User: What surface of the Rothia glutaredoxin-related protein does this antibody Fv cover?

Target: MFERQQSDQQKAREVMKDGGVVIYWRPGCPYCEALDSKLGELGDHATWVNIWEDPQAEAHVKSLNDGNATVPTVDTGDTHFVVADLVSRNKVKKLIQNTLDAGGEA

Starting design: VH: QVQLVQSGAEVKKPGASVKVSCKAFGYTFTSSYIHWVRQAPGQGLEWVGWINPNSGVTRYAQKFQGRVTMTRDTSISTAYMELSRLRSDDTAVYYCARFYAKGLILEASWGQGTMVTVSS VL: DIQMTQSPSSVSASVGDRVTIACQASQYVHLNLNWYQQRPGKAPQLLIYAADNLASGVPSRFSGSGSGTDFTLTINSLQPEDFATYYCQQTLYLPLTFGGGTKLEIK

The predicted pose of the binder on its target:
Amino acid sequence: MFERQQSDQQKAREVMKDGGVVIYWRPGCPYCEALDSKLGELGDHATWVNIWEDPQAEAHVKSLNDGNATVPTVDTGDTHFVVADLVSRNKVKKLIQNTLDAGGEA
Amino acid sequence: QVQLVQSGAEVKKPGASVKVSCKAFGYTFTSSYIHWVRQAPGQGLEWVGWINPNSGVTRYAQKFQGRVTMTRDTSISTAYMELSRLRSDDTAVYYCARFYAKGLILEASWGQGTMVTVSS
Amino acid sequence: DIQMTQSPSSVSASVGDRVTIACQASQYVHLNLNWYQQRPGKAPQLLIYAADNLASGVPSRFSGSGSGTDFTLTINSLQPEDFATYYCQQTLYLPLTFGGGTKLEIK
């Protein structure tokens, strides 16, 4: 997780306006690391925000999850969900791949 | 083998300050947060805060805000916790800890603890 | 702050017994719960993370279960080295908070 380029909530808002994929995470989170491993190189095309170091991002995640700061949480502006199992990890993969495919078609 | 080695026990009077050190071995010091946790005699565990040793960013539990300062020196792979305006209920063992996650595996390493005794 | 309530606060048991320890969070924490074992005079050691994953080197007689607010640590067939204090910890919200502990004593 430290190895990926980190963003902030201000930039994440801009990314979501364009339909990009934002991933909220925190240090020492096993499910966050499982998502990172699952995505491999695809993960470099998502925007990563560490909520422990970004209070606005933490507040945003709470607003998505009924007051919970549960991570990993994915937000695209149009959809959001907690990433806790293989099905949801595969959904993140598809979301990132779709943004890459759409960019190539434009 | 990951190891966290802490400074020795301290005896302080009320109103003084204490600075506990935590030297890291066996991993890249800047790759994991250092947490500080204390335990009063016969009591449970209480989280004090963390430091990101790469950036120096910190977060403290509210009850310590204004009295605790966490710092680090990356050249010697050492984290520090300083607690000021000591009072008798700050008497505790202070631990540093590192939590490292990769995939679905979490590893934890704890320092041996530093006893801080505050007495008049 | 999230309150973590452990029960019982102490339990007496014999070698070979099965023991369960409960932990309840005051708010939803999903799977963000660790269990620690602490022997007298020693630092805590990670036992279980993310509710039900055994830490490296932890014997299979230990297991964790639960999600949301209600969690359980189970020790099957107690061994002499298992007599210690056990703590749960939620890892979702800052400040990180621990349960009050459960002291497991030999009967």
């Amino acid at each position: 997780m430290f190895e990926r380029q980190q963003s902030d909530q201000q930039k994440a808002r801009e990314v979501m306006k364009d339909g990009g994929v934002v991933i909220y995470w925190r240090p020492g989170c096993p499910y966050c690391e499982a998502l990172d491993s699952k995505l491999g190189e695809l993960g470099d095309h998502a925007t990563w925000v560490n909520i422990w170091e970004d209070p606005q991002a933490e507040a945003h995640v709470k607003s998505l999850n009924d007051g919970n700061a549960t991570v990993p949480t994915v937000d695209t502006g149009d959809t959001h969900f907690v990433v806790a199992d293989l099905v949801s990890r595969n959904k993140v993969k598809k979301l990132i791949q779709n943004t890459l495919d759409a960019g190539g078609e434009a | 083998q990951v190891q966290l080695v802490q400074s020795g026990a301290e005896v302080k009077k009320p109103g003084a300050s204490v600075k506990v050190s935590c030297k890291a071995f066996g991993y890249t010091f800047t790759s994991s947060y250092i947490h500080w946790v204390r335990q009063a005699p016969g009591q449970g565990l209480e989280w004090v805060g963390w430091i990101n040793p790469n950036s120096g960013v910190t977060r403290y539990a509210q009850k310590f805000q204004g009295r605790v300062t966490m710092t680090r020196d990356t050249s010697i792979s050492t984290a520090y916790m300083e607690l000021s305006r000591l009072r008798s209920d700050d008497t505790a063992v202070y631990y540093c800890a590192r939590f490292y996650a990769k995939g679905l595996i979490l590893e934890a390493s704890w320092g041996q603890g530093t006893m801080v005794t505050v007495s008049s | 702050d999230i309150q973590m309530t452990q029960s019982p606060s102490s339990v007496s048991a014999s070698v070979g017994d099965r023991v369960t320890i409960a932990c309840q969070a005051s708010q939803y924490v999903h799977l963000n719960l660790n269990w620690y074992q602490q022997r007298p005079g020693k630092a805590p050691q990670l036992l279980i993370y993310a509710a039900d994953n055994l830490a490296s080197g932890v014997p299979s007689r230990f297991s964790g279960s639960g999600s949301g607010t209600d969690f359980t640590l189970t020790i099957n067939s107690l061994q002499p080295e298992d007599f210690a204090t056990y703590y749960c910890q939620q890892t979702l919200y800052l400040p990180l908070t621990f349960g009050g502990g459960t002291k497991l004593e030999i009967k």

Expert: It covers the target loops around R26, W52, E53 and N68, plus a helix bearing P30 and Y31. The structures and binding effects here are model predictions, so experiments might show something different. Numbering is sequential along each chain, and binder residues are marked VH or VL.

User: The first round changes VH N to H at position 52 and L to M at position 104. The asparagine hydrogen-bonds to target E53, and the leucine rests against target Y31 and A34. Does the variant retain less affinity than the start?

Expert: Yes, it is predicted to retain far less, and has no reliable pose. Losing the E53 bond may matter, but neither substitution is tested alone.

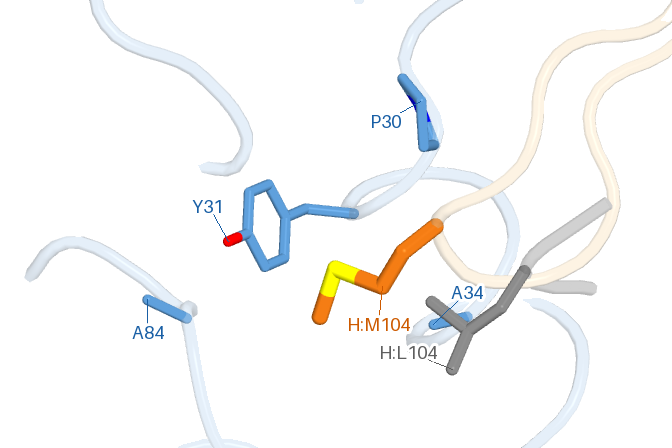
VH L to M at position 104 near target Y31 and A34, with the old side chain gray, the new one orange and target residues blue. Each close-up shows one of several predicted models, with close polar atoms joined by dashes; the text follows the consensus of the predictions, so the two can differ.

User: VH T30 and S31 only graze target F2. Does T to I at position 30, with S to V at position 31, make a better binder?

Expert: No, it is predicted comparable, so the start remains the running best. Both still graze F2, and the valine also brushes target E3, probably burying too little surface to help.

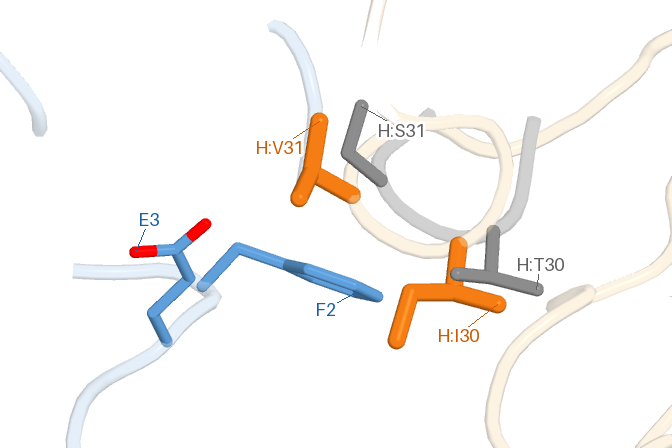
VH T to I at position 30 and S to V at position 31, beside target F2 and E3.

User: VH W50 lies against target W52, and VL H30 against target T70. Is VH W to L at position 50, with VL H to M at position 30, worth pursuing?

Expert: No, modelled binding is worse, and the pose is uncertain. Leucine may be a poor replacement for the broad aromatic face, though the methionine could contribute.

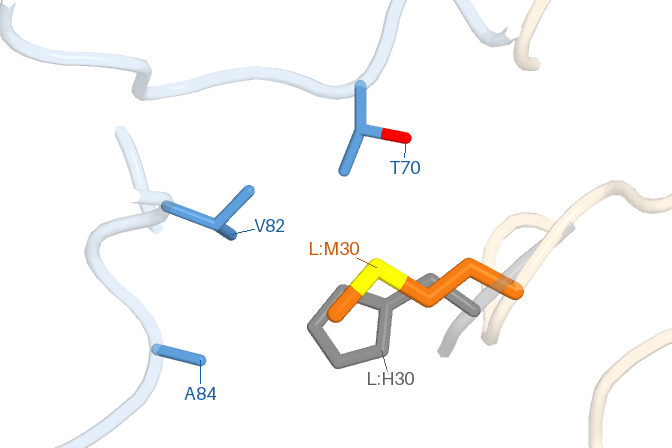
VL H to M at position 30, near target T70, V82 and A84.

User: VL L94 also contacts target W52. Is L to M at position 94 a gain-of-affinity substitution?

Expert: No, predicted affinity is about unchanged. Methionine keeps the contact, suggesting that a similarly sized hydrophobic side chain suffices.

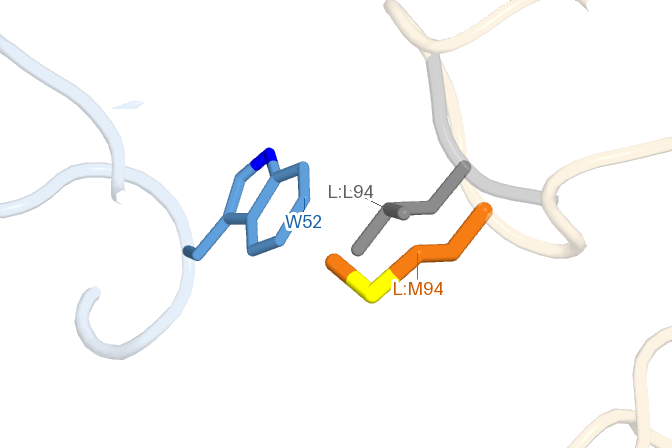
VL L to M at position 94, beside target W52.

User: VH S31 and S55 skim target F2 and E53, respectively. Does S to F at position 31, with S to D at position 55, leave less affinity?

Expert: Yes, far less is predicted, with no dependable pose. Aspartate might repel E53, or phenylalanine might be too bulky where valine fits.

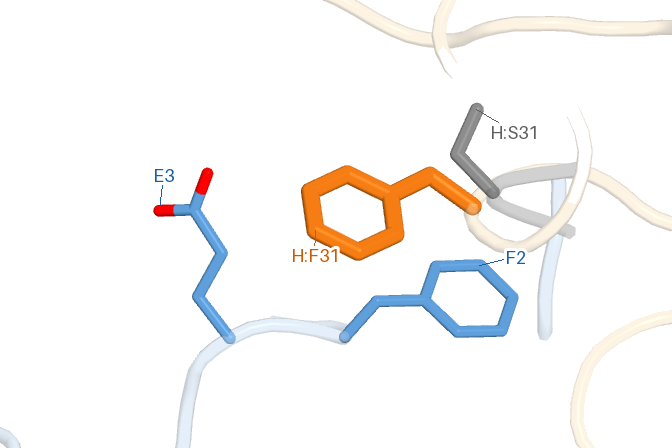
VH S to F at position 31, near target F2 and E3.

User: VH Y33 nestles among target F2, P27, W52 and E53, hydrogen-bonding to target N50 and E53. Does Y to V at position 33 give the better binder?

Expert: No, it is predicted far worse and cannot be placed reliably. Valine lacks both ring and hydroxyl, so it probably sacrifices packing and hydrogen bonding together.

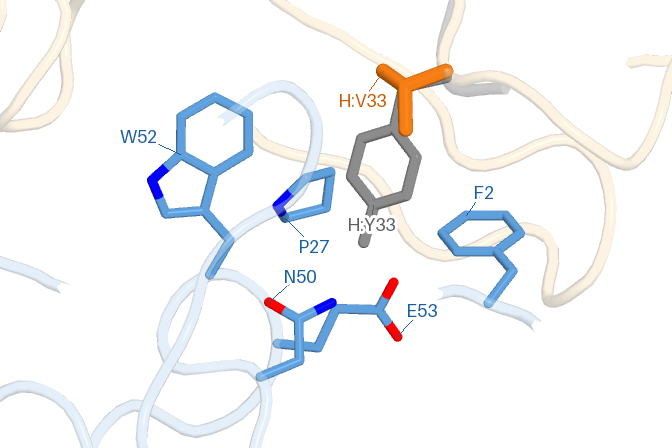
VH Y to V at position 33, laid onto the earlier design's pose, with target P27, N50, W52 and E53.

User: VL L31 contacts target Y31. VL Y93 lies along target K62, N68 and A69, hydrogen-bonding to N68 and the target backbone from G67 to A69. Is L to Y at position 31, with Y to D at position 93, worth pursuing?

Expert: Yes, computed binding is far better, making this the running best. The new tyrosine meets target Y31 and A84 and hydrogen-bonds to the backbone of target V71. The aspartate forms a salt bridge with K62, though near the like-charged target E58, and VL L92 gains contact with N68. Either substitution could explain the gain.

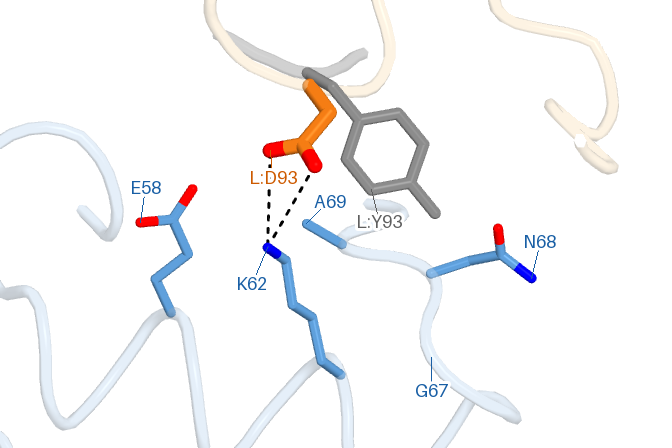
VL Y to D at position 93, with target E58, K62 and N68.

User: Does VL Y to L at position 31, removing that tyrosine from target Y31, V71 and A84, gain affinity?

Expert: Yes, predicted affinity improves, and this becomes the running best. Leucine only brushes target Y31, so the contacts do not explain why. VL D93 is now the sole difference from the start, which credits it with the overall gain so far.

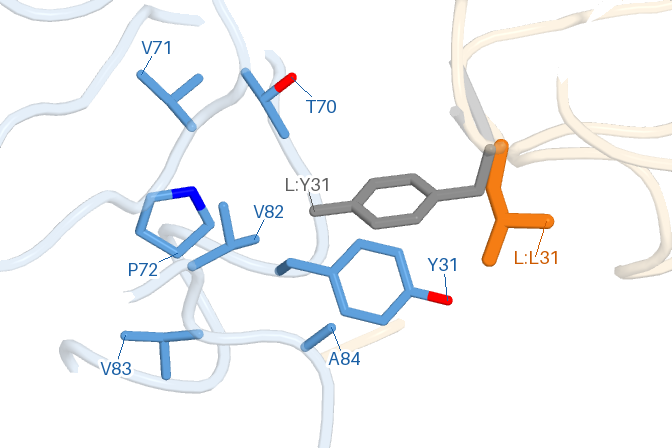
VL Y to L at position 31, near target Y31, V71 and A84.

User: VH Y33 now touches target M1, P27, W52 and E53, keeping its hydrogen bonds, while VH H35 contacts W52. Does Y to H at position 33, with H to M at position 35, retain less affinity?

Expert: Yes, far less by prediction, and no trustworthy pose emerges. Histidine may lack the reach to replace tyrosine's bonds, although the methionine could also hurt.

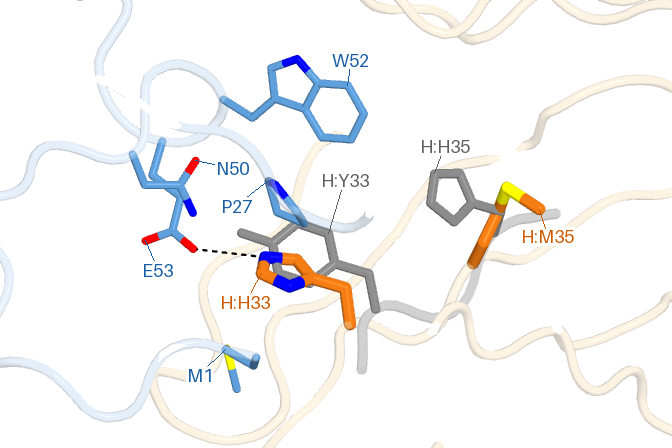
VH Y to H at position 33 and H to M at position 35, with target N50, W52 and E53.

User: VH A101 sits against target G28 and E33, and VL L94 against target W52. Is the binder better with VH A to S at position 101 and VL L to Q at position 94?

Expert: No, it is predicted far worse. Those contacts persist, and VL L96 also meets W52. Both substitutions add polarity, so burying groups that prefer water may be the cost.

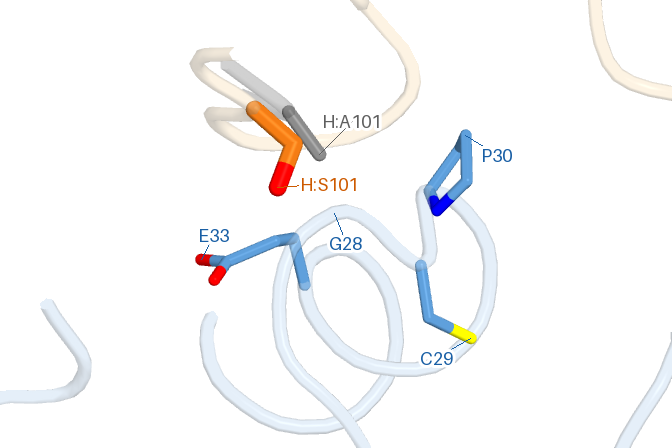
VH A to S at position 101, beside target G28 and E33.

User: VH W50 still presses on target W52, while VL H30 now only grazes target T70. Is VH W to I at position 50, with VL H to N at position 30, worth pursuing?

Expert: No, it is expected to bind far worse. Both contacts survive, VH L106 reaches target G28, VL L96 meets W52, and VL T91 adds a hydrogen bond to target R26. As with leucine, a smaller side chain may cover W52 poorly, but both rounds also replace VL H30.

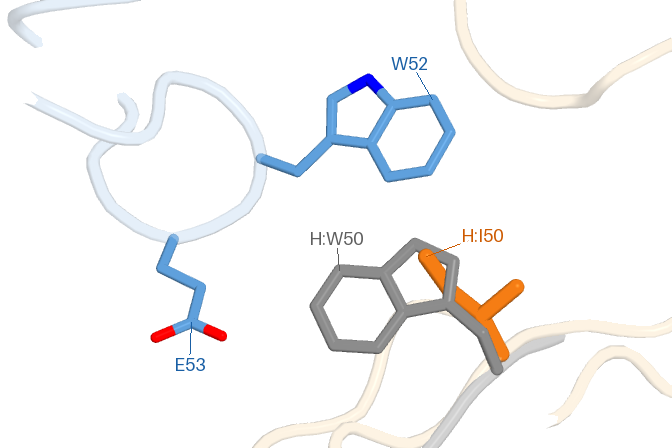
VH W to I at position 50, near target W52 and E53.

User: VH S55 hardly reaches target E53. Is S to R at position 55 a gain-of-affinity substitution?

Expert: No, computed affinity stays about level, so it is not kept. Arginine forms a salt bridge with E53, perhaps offset by the cost of shedding water and fixing a flexible side chain.

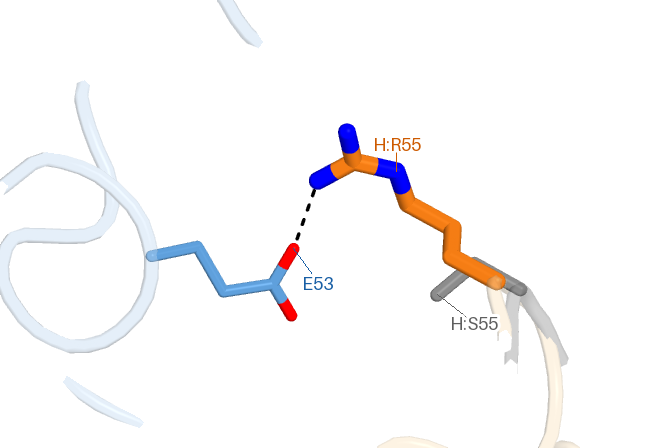
VH S to R at position 55, beside target E53.

User: VH S32 skims target M1, and VH A101 fits against target G28 and E33. Does S to M at position 32, with A to K at position 101, leave less affinity?

Expert: Yes, the predicted loss is large. Methionine still skims M1, while lysine keeps E33 but loses G28. VL T91 gains a bond to target R26 and VL L96 meets target W52, but VH L104 leaves target Y31 and A34. Lysine's bulk may displace CDR-H3, though its effect is not isolated.

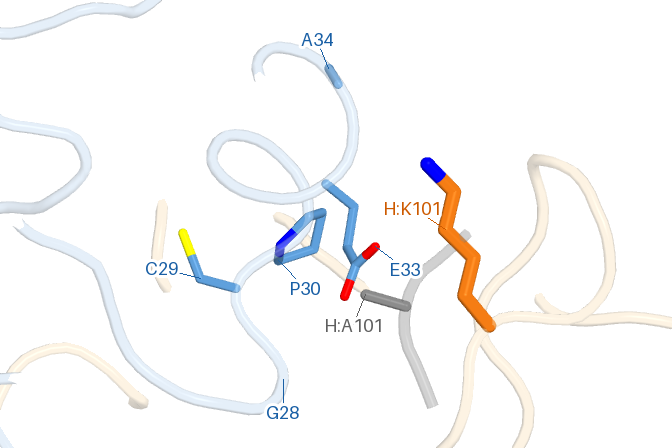
VH A to K at position 101, with target G28, E33 and A34.

User: VH S55 grazes target E53, and VL L92 contacts target N68 and T70. Do VH S to N at position 55 and VL L to V at position 92 make a better binder?

Expert: Yes, it is predicted better and becomes the running best. Asparagine hydrogen-bonds to E53, and valine keeps only T70. VL D93 moves away from target E58 and K62, trading its salt bridge for a hydrogen bond to the backbone of target A69. New bonds or eased repulsion may help, but neither substitution can take sole credit.

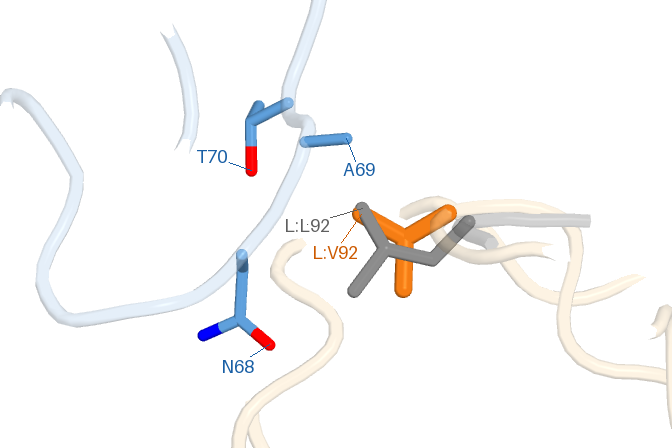
VL L to V at position 92, near target N68, A69 and T70.

User: With VH N55 bonded to target E53, does N to K at position 55 merit pursuing?

Expert: Not for binding, which is predicted about the same, so asparagine stays. Lysine makes a salt bridge with E53, apparently worth no more than the neutral hydrogen bond.

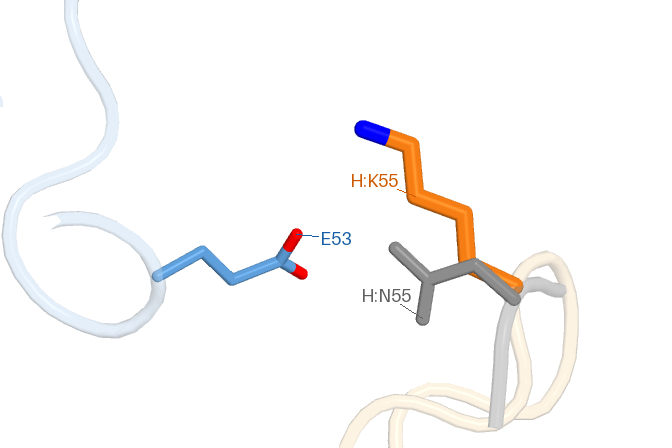
VH N to K at position 55, beside target E53.

User: VL N53 has no consistent target contact, and the backbone of VL T91 hydrogen-bonds to target R26. Does N to D at position 53, with T to G at position 91, gain affinity?

Expert: No, predicted affinity falls. The aspartate makes no lasting contact and glycine keeps the backbone bond, but VL V92 loses target T70. Glycine may loosen CDR-L3, although the added charge could also matter.

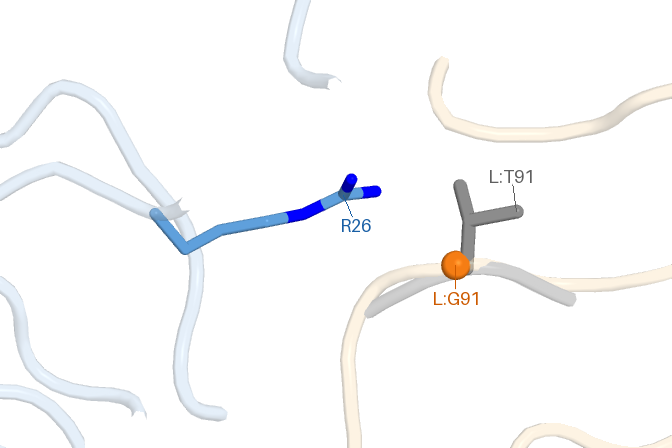
VL T to G at position 91, beside target R26.

User: Which design is best overall?

Expert: The one carrying VH S to N at position 55, VL L to V at position 92 and VL Y to D at position 93. It is predicted to bind far better than the start, with a confidently modelled interface.

Its sequence: VH: QVQLVQSGAEVKKPGASVKVSCKAFGYTFTSSYIHWVRQAPGQGLEWVGWINPNNGVTRYAQKFQGRVTMTRDTSISTAYMELSRLRSDDTAVYYCARFYAKGLILEASWGQGTMVTVSS VL: DIQMTQSPSSVSASVGDRVTIACQASQYVHLNLNWYQQRPGKAPQLLIYAADNLASGVPSRFSGSGSGTDFTLTINSLQPEDFATYYCQQTVDLPLTFGGGTKLEIK

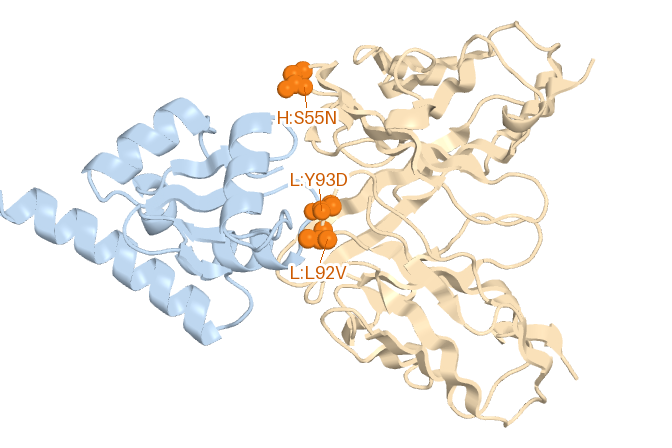
The whole final complex, with the target pale blue, the binder pale orange and side chains that differ from the start as orange spheres.

User: What does this target want from a binder?

Expert: The predictions favor surrounding target W52 with rings and hydrophobic side chains: VH Y33, H35 and W50, plus leucine or methionine at VL 94. The evidence is clearest for VH Y33, which also hydrogen-bonds to target N50 and E53. Neutral asparagines at VH 52 and 55 suit E53, and positive charge at VH 55 adds no clear benefit.

Along the target stretch from G28 to A34, they favor a small VH A101 and a hydrophobic VH L104. In CDR-L3, aspartate beats tyrosine at VL 93, beside target N68 and A69, while VL V92 covers target T70 and the VL T91 backbone holds target R26.

They argue against shrinking VH Y33 or placing tyrosine at VL 31. Paired substitutions also caution, less firmly, against a smaller VH 50, histidine at VH 52, an acid at VH 55, bulk at VH 101, polarity at VH 101 or VL 94, and glycine at VL 91. Extra contacts alone do not ensure better predicted binding.